# Fitting a minibinder to a Clostridium DUF3885 protein

How does a small helical protein cover a surface where oily and charged groups lie side by side? Burying isoleucines and tyrosine rings can pay, but covering a carboxylate without offering it a partner can cost. A DUF3885 domain-containing protein from Clostridium poses this problem to our 63-residue, two-helix binder.

Target: MVNTISDILNDFKIYPIIWKNNKYTLCLNLSKDIDYEKTSDPIYIDTVNKRCIETFKEIFDDKDEIMFIANTYSDDFVYDFVKIKSYIRNKNALKTLNLISKNIEIENEVIEIKHYYLKCKVNDLSYNKLIRHLTEQDLGKNYKGLADYYIVKLNEKIVFRYCLDEYIDIVFDNADNMNEYKSRFLNYYEEQ

Starting binder: MTKDEMLLEKIKLLQMQSATARELEAVENSDDDDDDDEKKARIDELKSILDIIGDMLRAIRKQ

This is the structural model for those sequences.
Amino acid sequence: MVNTISDILNDFKIYPIIWKNNKYTLCLNLSKDIDYEKTSDPIYIDTVNKRCIETFKEIFDDKDEIMFIANTYSDDFVYDFVKIKSYIRNKNALKTLNLISKNIEIENEVIEIKHYYLKCKVNDLSYNKLIRHLTEQDLGKNYKGLADYYIVKLNEKIVFRYCLDEYIDIVFDNADNMNEYKSRFLNYYEEQ
Amino acid sequence: MTKDEMLLEKIKLLQMQSATARELEAVENSDDDDDDDEKKARIDELKSILDIIGDMLRAIRKQ
């Protein structure tokens, strides 16, 4: 099953507001039971990074069809493209990169929101590199590849997003799917 | 603060973060690094700005 980009953006509230209410969300704390005072320690970031990759691999298999979505906040297409290109190993998938821009009015200001997206297989995504960059920017160690990324498992309608403070959100379109996966992540699960 | 006010603030913070990160990348990749102290000072300044923006985004997330 394939949804339009507009359906995905709306159904899963893929916007820059981190407290948007998605009904079927698992919030996972990747720093759970880690000594907080070691946040500058390479072992800390390695552990968070490993936990994030393990969680990703519990959801995604190499041959799964995904939508890769990047929300950017620059007005420079070339700059945005170079960042997105660095995570996609398949040149044919890169040729399908699309951009949808929306103008929204908030508090009498008009704001442009850009969503870059492409469809590929999980194996086409350099997710180890992406996740490492996401954990590094969250800890203030590196800002290469900075954008707001969402990875959608298309056949099950599952959205994976790295948040701030070593949290990830996994968003589902129904309760049964969410409950099936919840048992796999009880070590990191936090009730919202 | 209303949800629309929080959304606008978050978007503006993300725009500033993107612009600051882009400038940091440009300074780090600059070939005019004959003045290493000045280059280091600018890098430290940009990283400090990114730290502040990050803290503000985390504060919004917790609301």
């Amino acid at each position: 099953m394939v949804n339009t980009i507009s359906d995905i953006l709306n159904d899963f509230k893929i916007y820059p507001i981190i407290w948007k209410n998605n009904k079927y969300t698992l919030c996972l704390n990747l720093s759970k039971d880690i000594d907080y005072e070691k946040t500058s320690d390479p072992i800390y970031i390695d552990t968070v990074n490993k936990r994030c990759i393990e969680t990703f691999k519990e959801i995604f298999d190499d041959k799964d069809e995904i939508m890769f979505i990047a929300n950017t906040y620059s007005d420079d297409f070339v700059y945005d493209f170079v960042k997105i290109k660095s995570y996609i190993r398949n040149k044919n998938a890169l040729k399908t990169l699309n951009l949808i821009s929306k103008n929204i009015e908030i508090e009498n200001e008009v704001i442009e929101i850009k969503h870059y997206y492409l469809k590929c297989k999980v194996n086409d995504l350099s997710y180890n590199k992406l996740i490492r960059h996401l954990t590094e920017q969250d800890l203030g160690k590196n800002y290469k590849g900075l954008a707001d990324y969402y990875i959608v498992k298309l056949n099950e309608k599952i959205v994976f997003r790295y948040c701030l403070d070593e949290y990830i959100d996994i968003v589902f379109d129904n309760a049964d799917n969410m409950n099936e996966y919840k048992s796999r992540f009880l070590n990191y699960y936090e009730e919202q | 603060m209303t949800k629309d006010e929080m959304l606008l603030e978050k978007i503006k913070l993300l725009q500033m973060q993107s612009a600051t990160a882009r400038e940091l990348e440009a300074v780090e990749n600059s070939d005019d690094d004959d003045d290493d102290d000045e280059k280091k000072a600018r890098i430290d300044e940009l990283k400090s700005i990114l730290d502040i923006i990050g803290d503000m985004l985390r504060a919004i997330r917790k609301q």

All structures here are computed, and every effect on binding is an estimate untested by experiment. Each step makes one or more swaps in the reference, the best binder so far.

## Charged positions and their neighbors

Step 1. Binder Arg58 forms salt bridges with target Asp138 and Asp165, hydrogen-bonds to the Asp138 backbone and touches Leu164. Would Arg58Tyr make the complex more or less stable?

Prediction: Less stable. Tyrosine keeps only a contact with Asp165, probably because a neutral ring cannot replace a positive charge between two carboxylates.

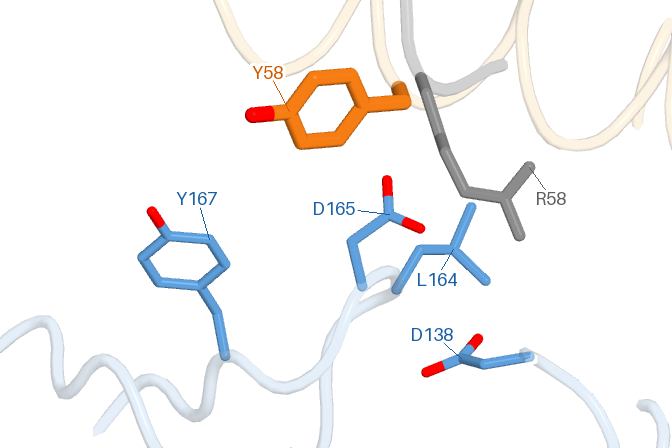
Arg58Tyr near Asp138, Leu164 and Asp165, with the old side chain gray, the new one orange and target residues blue. Only one of the repeated predictions is pictured each time, with dashes for its possible hydrogen bonds; the text counts only contacts that most of the models share.

Step 2. Binder Leu8 lies against target Ile106, Glu107, Glu109 and Ile111, while Leu14 touches target Tyr73 and Arg61 touches target Tyr167. Does Leu8Trp + Leu14Glu + Arg61Met give the target a stronger partner?

Prediction: No, a far weaker one. The binder cannot be placed reliably, so no contacts explain the loss.

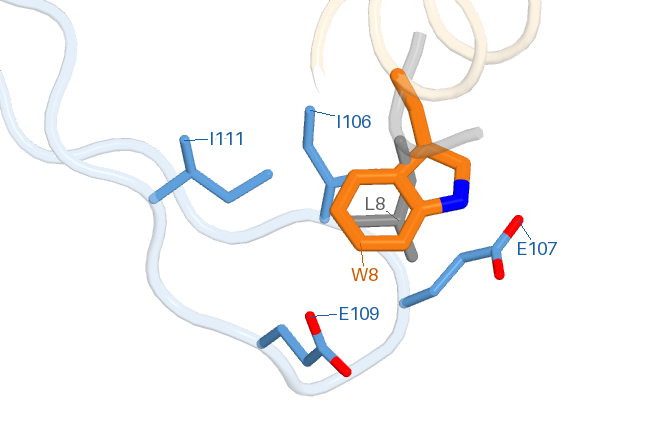
Leu8Trp beside target Ile106, Glu107, Glu109 and Ile111.

Step 3. Binder Arg22 pairs with target Asp76 and rests on Tyr79. Is binding stronger or weaker with Arg22Val?

Prediction: Neither; about equal. Valine loses the salt bridge but still meets Tyr79, as binder Glu25 now does, suggesting the charge pair is dispensable.

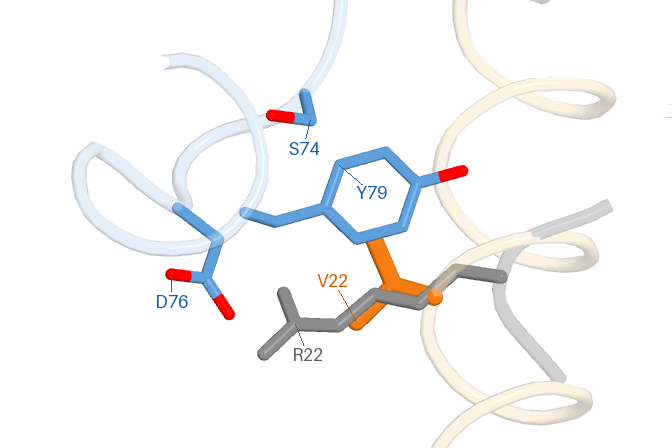
Arg22Val near target Asp76 and Tyr79.

Step 4. Arg61His replaces the binder arginine lying on target Tyr167. Keep or toss?

Prediction: Either; binding is essentially unaffected. Histidine touches target Leu164 instead, perhaps an even trade. The reference stays.

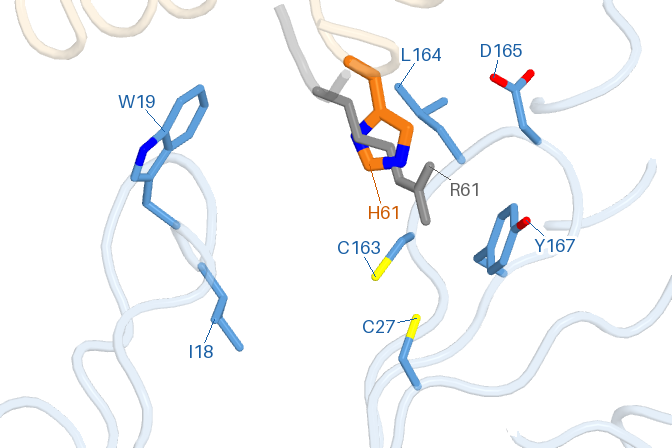
Arg61His near target Leu164 and Tyr167.

Step 5. Arg61Lys changes that same neighbor of target Tyr167 but retains its charge. Is binding gained or reduced?

Prediction: Neither. Lysine also moves to Leu164, so the position appears tolerant.

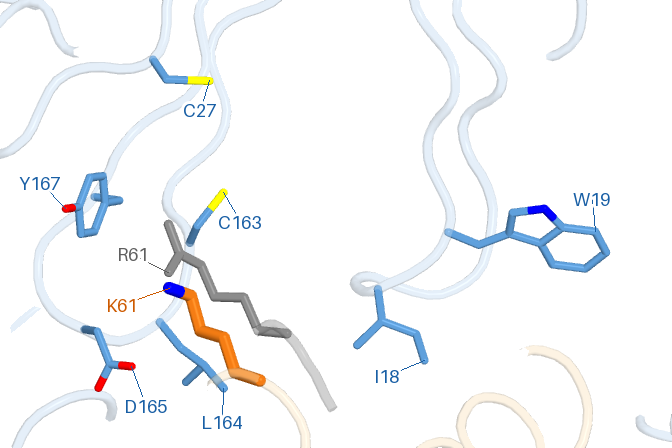
Arg61Lys near target Leu164 and Tyr167.

## Along helix 1 and across to helix 2

Step 6. Binder Ser18 touches target Tyr73. Would Ser18Thr make the complex more or less stable?

Prediction: More stable. Threonine keeps Tyr73 and reaches target Ser74; its extra methyl probably fills a small gap. This becomes the reference.

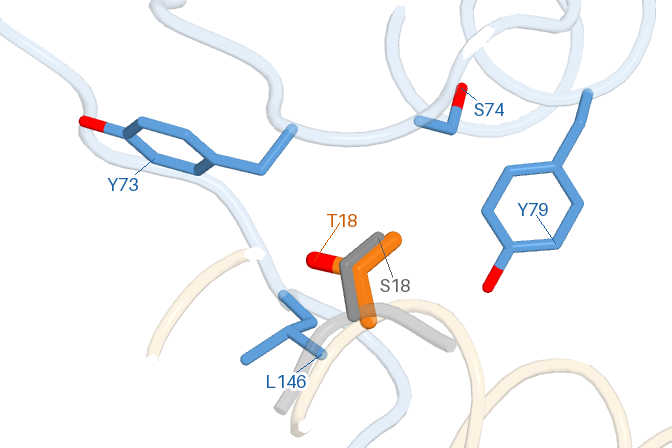
Ser18Thr beside target Tyr73 and Ser74.

Step 7. Binder Leu8 covers target Ile106 and Ile111, Ile11 meets target Pro16 and Ile111, and Arg58 bonds to the target's Asp138 backbone. Does Leu8Tyr + Ile11Val + Arg58Trp make a stronger partner?

Prediction: No, a far weaker one. Tyr8 hydrogen-bonds to target Glu109 and Val11 adds target Ile113, but Trp58 touches only target Asp165. Given step 1, losing the arginine is a likely contributor.

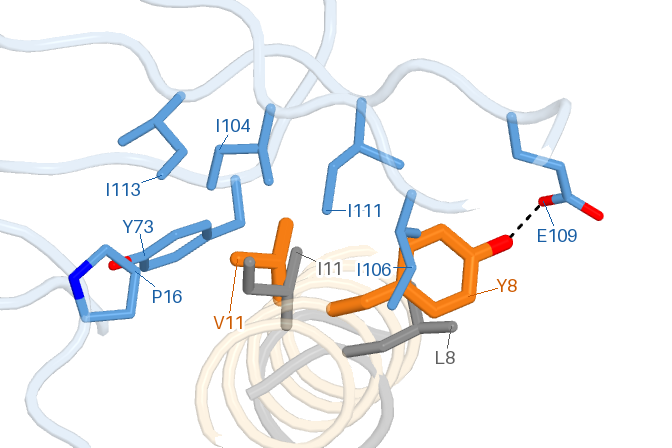
Leu8Tyr + Ile11Val among target Pro16, Ile106, Glu109, Ile111 and Ile113.

Step 8. Binder Leu14 rests on target Tyr73, and Leu57 grazes target Leu164. Is binding stronger or weaker with Leu14Tyr + Leu57Lys?

Prediction: Weaker. Tyr14 adds target Asp148, and Lys57 settles against Leu164. Putting a charge beside that oily side chain may cost more than the new contacts repay.

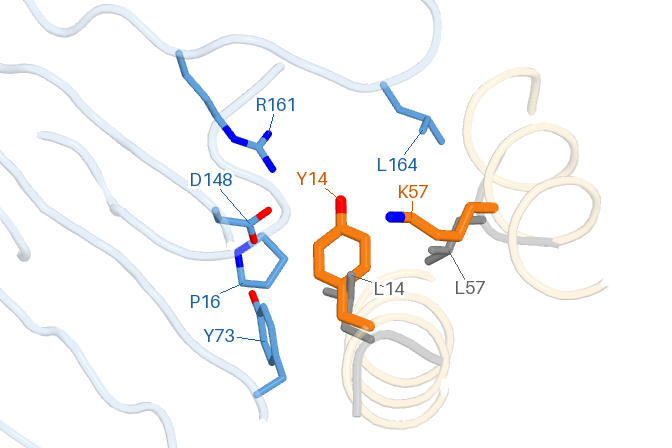
Leu14Tyr + Leu57Lys near target Tyr73, Asp148 and Leu164.

Step 9. Binder Glu5 touches the like-charged target Glu107, and Arg22 meets target Asp76 and Tyr79. Glu5Asp + Arg22Tyr: keep or toss?

Prediction: Toss; binding worsens greatly. Asp5 loses the contact but keeps the repulsion, and Tyr22 meets only Tyr79. Valine shed the same salt bridge harmlessly, so ring bulk or Asp5 may be responsible.

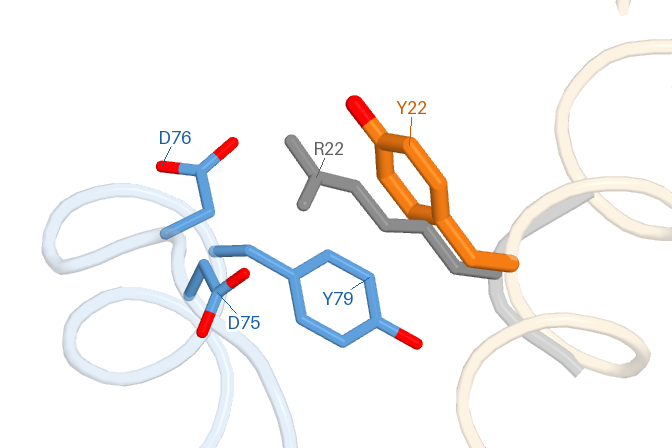
Arg22Tyr near target Asp76 and Tyr79.

Step 10. Binder Leu7 nestles among target Pro16, Ile17 and Ile106, while Leu50 lies on target Tyr143. Is binding gained or reduced with Leu7Lys + Leu50Gln?

Prediction: Greatly reduced. Lys7 leaves Pro16 and Ile106, touching target Ile17 and Ile18. Gln50 stays on Tyr143 and adds a backbone hydrogen bond. Both put polar groups on greasy surfaces, a plausible cause.

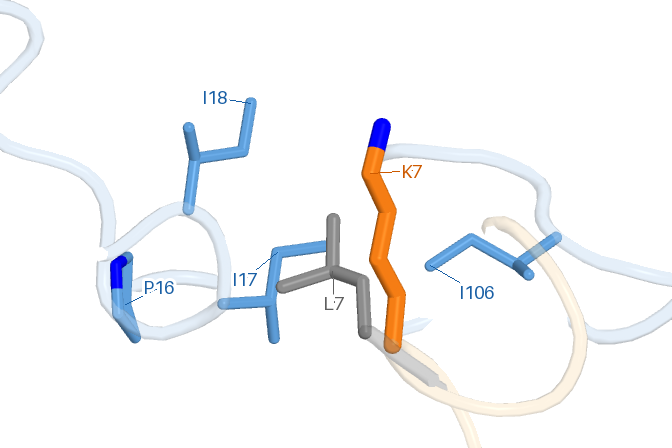
Leu7Lys near target Pro16, Ile17, Ile18 and Ile106.

Step 11. Binder Glu5, Leu14 and Leu50 touch target Glu107, Tyr73 and Tyr143, respectively. Would Glu5Arg + Leu14Glu + Leu50Met make the complex more or less stable?

Prediction: Less stable. Arg5 hardly reaches Glu107, and Met50 keeps Tyr143. Glu14 hydrogen-bonds to Tyr73 but approaches target Asp148, so repulsion may contribute.

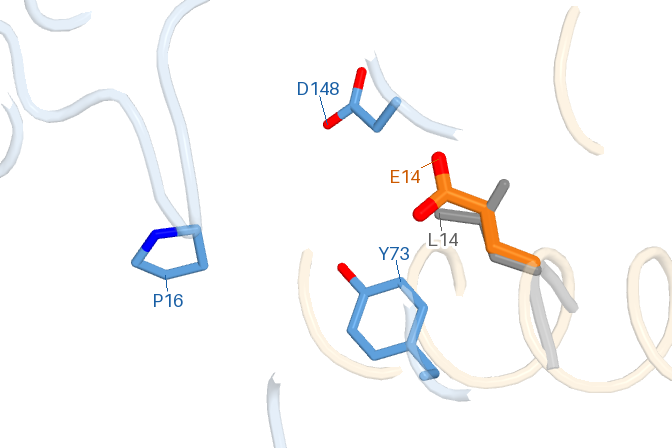
Leu14Glu near target Tyr73 and Asp148.

Step 12. Binder Arg22 pairs with target Asp76, while Glu25 only brushes target Tyr79 and Lys83. Does Arg22Asn + Glu25Tyr make a stronger partner?

Prediction: No, a weaker one. Asn22 trades the salt bridge for hydrogen bonds to target Ser74 and Lys83, and both new residues lie on Tyr79. These contacts do not explain the decline.

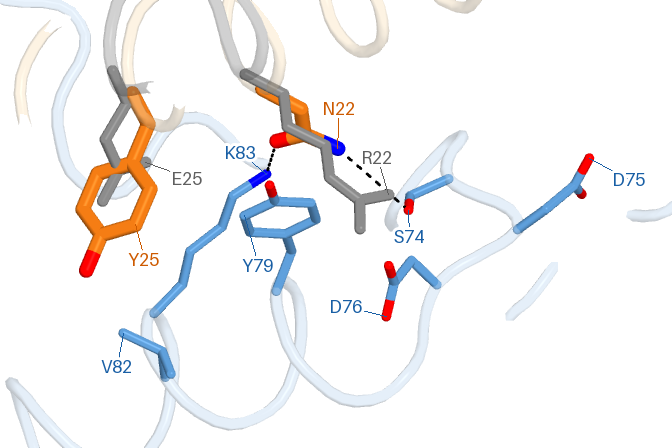
Arg22Asn + Glu25Tyr near target Ser74, Asp76, Tyr79 and Lys83.

Step 13. Binder Leu14 touches target Tyr73, and Arg22 meets target Asp76 and Tyr79. Is binding stronger or weaker with Leu14Tyr + Arg22Lys?

Prediction: Stronger, and both swaps enter the reference. Lys22 preserves arginine's contacts, while Tyr14 spans target Pro16 and Tyr73 and hydrogen-bonds to Arg161. A ring with a polar tip seems suited to this mixed surface. Since Tyr14 also appears in step 8, suspicion there falls on Lys57, though neither step isolates a swap.

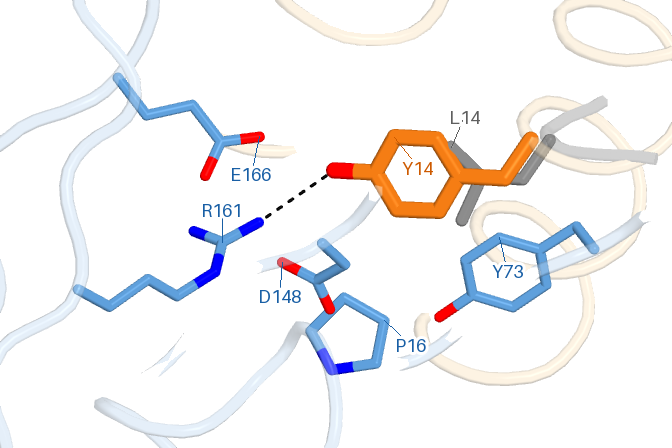
Leu14Tyr among target Pro16, Tyr73 and Arg161.

## The Leu146 loop and the interface edges

Step 14. Binder Lys10 bonds to the target's Pro16 backbone, near the like-charged Arg161. Binder Gln17 touches target Leu146, and Gly54 has no steady partner. Lys10Thr + Gln17His + Gly54Leu: keep or toss?

Prediction: Keep; binding improves, giving a new reference. Thr10 gives up the hydrogen bond but lies on target Pro16 and Ile17 without the repulsion. His17 meets target Gly145 and Leu146, bonding to the latter's backbone. Leu54 spans target Leu146 and Leu164. Any of the three could contribute.

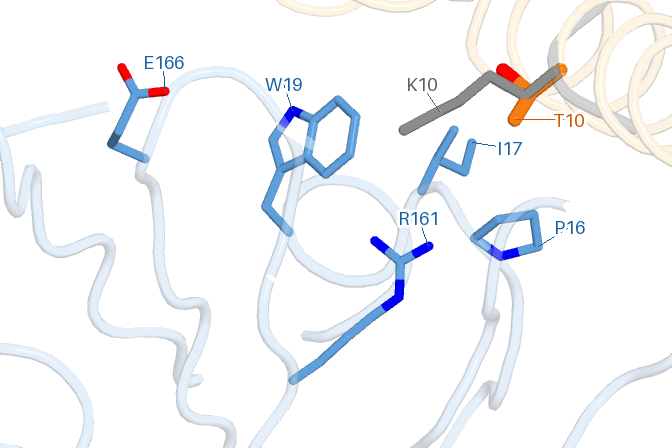
Lys10Thr near target Pro16, Ile17 and Arg161.

Step 15. Binder Glu5 touches target Glu107, and Leu8 meets target Ile106, Glu107, Glu109 and Ile111. Is binding gained or reduced with Glu5Arg + Leu8Lys?

Prediction: Neither, so the reference stays. Arg5 makes little contact. Lys8 keeps both isoleucines and pairs with both glutamates, but water may compete for those charges.

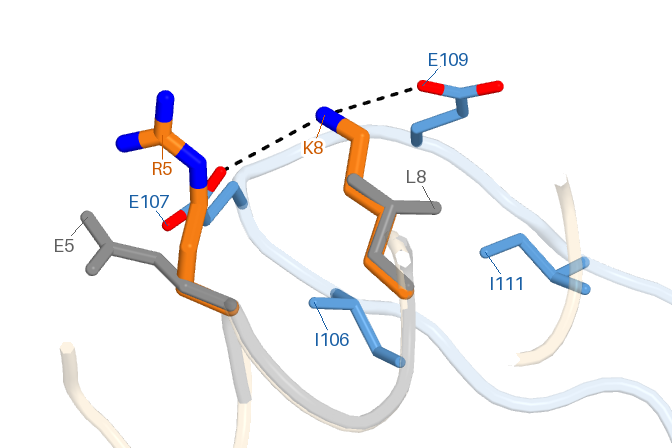
Leu8Lys + Glu5Arg beside target Ile106, Glu107, Glu109 and Ile111.

Step 16. Binder His17 bonds to the target's Leu146 backbone and Asp51 to target Tyr143. Binder Arg61 now pairs with target Asp169 and touches Trp19 and Tyr167. Would His17Leu + Asp51Val + Arg61His make the complex more or less stable?

Prediction: Less stable. Leu17 keeps only packing against Leu146, Val51 scarcely reaches Tyr143, and His61 meets target Trp19 and Cys163. Losing two hydrogen bonds and a salt bridge is the likely cost.

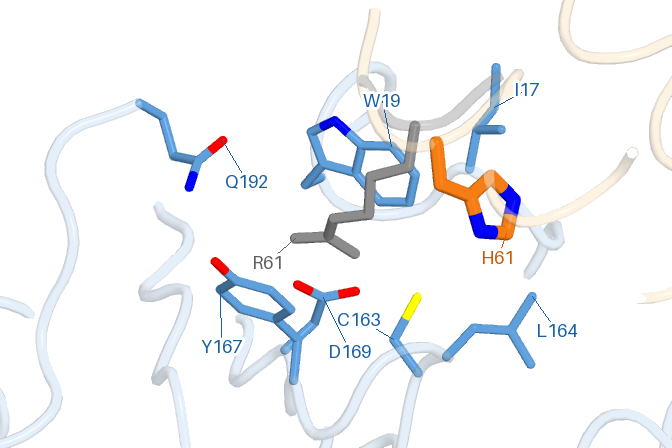
Arg61His near target Trp19, Cys163, Tyr167 and Asp169.

Step 17. Binder Leu8 still touches the target's Ile106, Ile111 and neighboring glutamates. Does Leu8Ile make a stronger partner?

Prediction: No, an equivalent one, and it is not kept. Ile8 retains only the isoleucines, suggesting they are the contacts that matter.

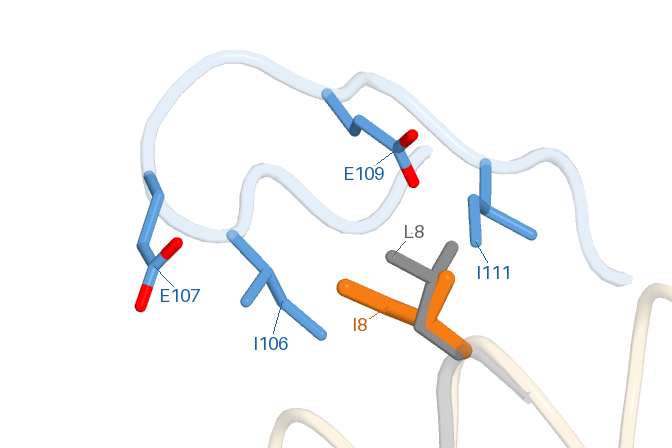
Leu8Ile beside target Ile106, Glu107, Glu109 and Ile111.

Step 18. Binder Leu24 lies on target Tyr143, and Leu54 spans target Leu146 and Leu164. Is binding stronger or weaker with Leu24Met + Leu54Met?

Prediction: Neither, and the reference stays. The methionines keep Tyr143 and Leu146, which may suffice, although Met54 loses Leu164 and binder Arg58 loses its salt bridge to target Asp138.

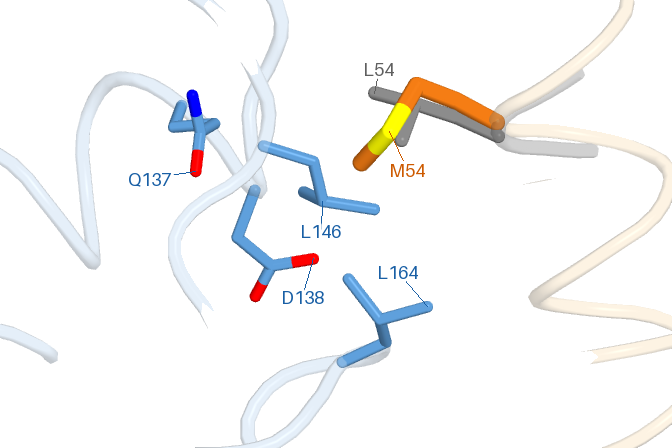
Leu54Met near target Asp138, Leu146 and Leu164.

## The whole interface

The best design comes from step 14 and carries Lys10Thr + Leu14Tyr + Gln17His + Ser18Thr + Arg22Lys + Gly54Leu. It is predicted to bind far better than the start, with a confidently modeled interface.

Final binder: MTKDEMLLETIKLYQMHTATAKELEAVENSDDDDDDDEKKARIDELKSILDIILDMLRAIRKQ

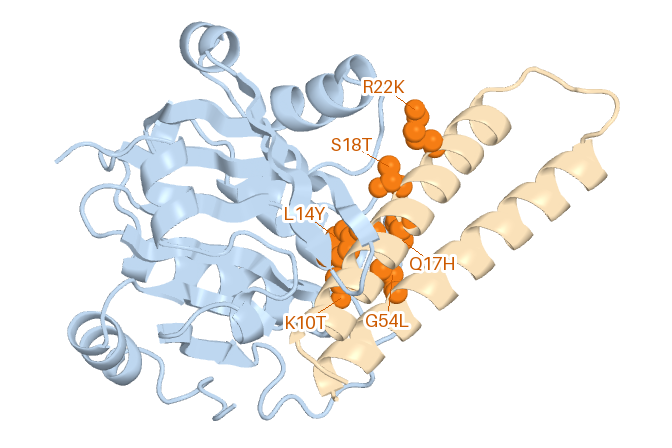
The final complex, with the target pale blue, the binder pale orange and side chains that differ from the start as orange spheres.

On helix 1, the predictions favor nonpolar side chains at binder positions 7 and 11 against the target's isoleucines, and leucine, isoleucine or lysine's carbon chain at 8. Threonine at 18, beside target Tyr73, is the one gain isolated by a single swap. Supported only in combination are uncharged Thr10, Tyr14 reaching target Arg161, and His17 bonding to the target's Leu146 backbone.

On helix 2, they favor Arg58 between target Asp138 and Asp165. The best design also places Leu50 and Asp51 on target Tyr143, and Leu54 on target Leu146. Binder positions 22 and 61 tolerate some variety.

The clearest thing to avoid is an aromatic ring in place of Arg58. Combined swaps also argue against lysine at 7 or 57, glutamate at 14, and large rings at 8 or 22. Extra salt bridges or hydrogen bonds do not by themselves ensure better predicted binding.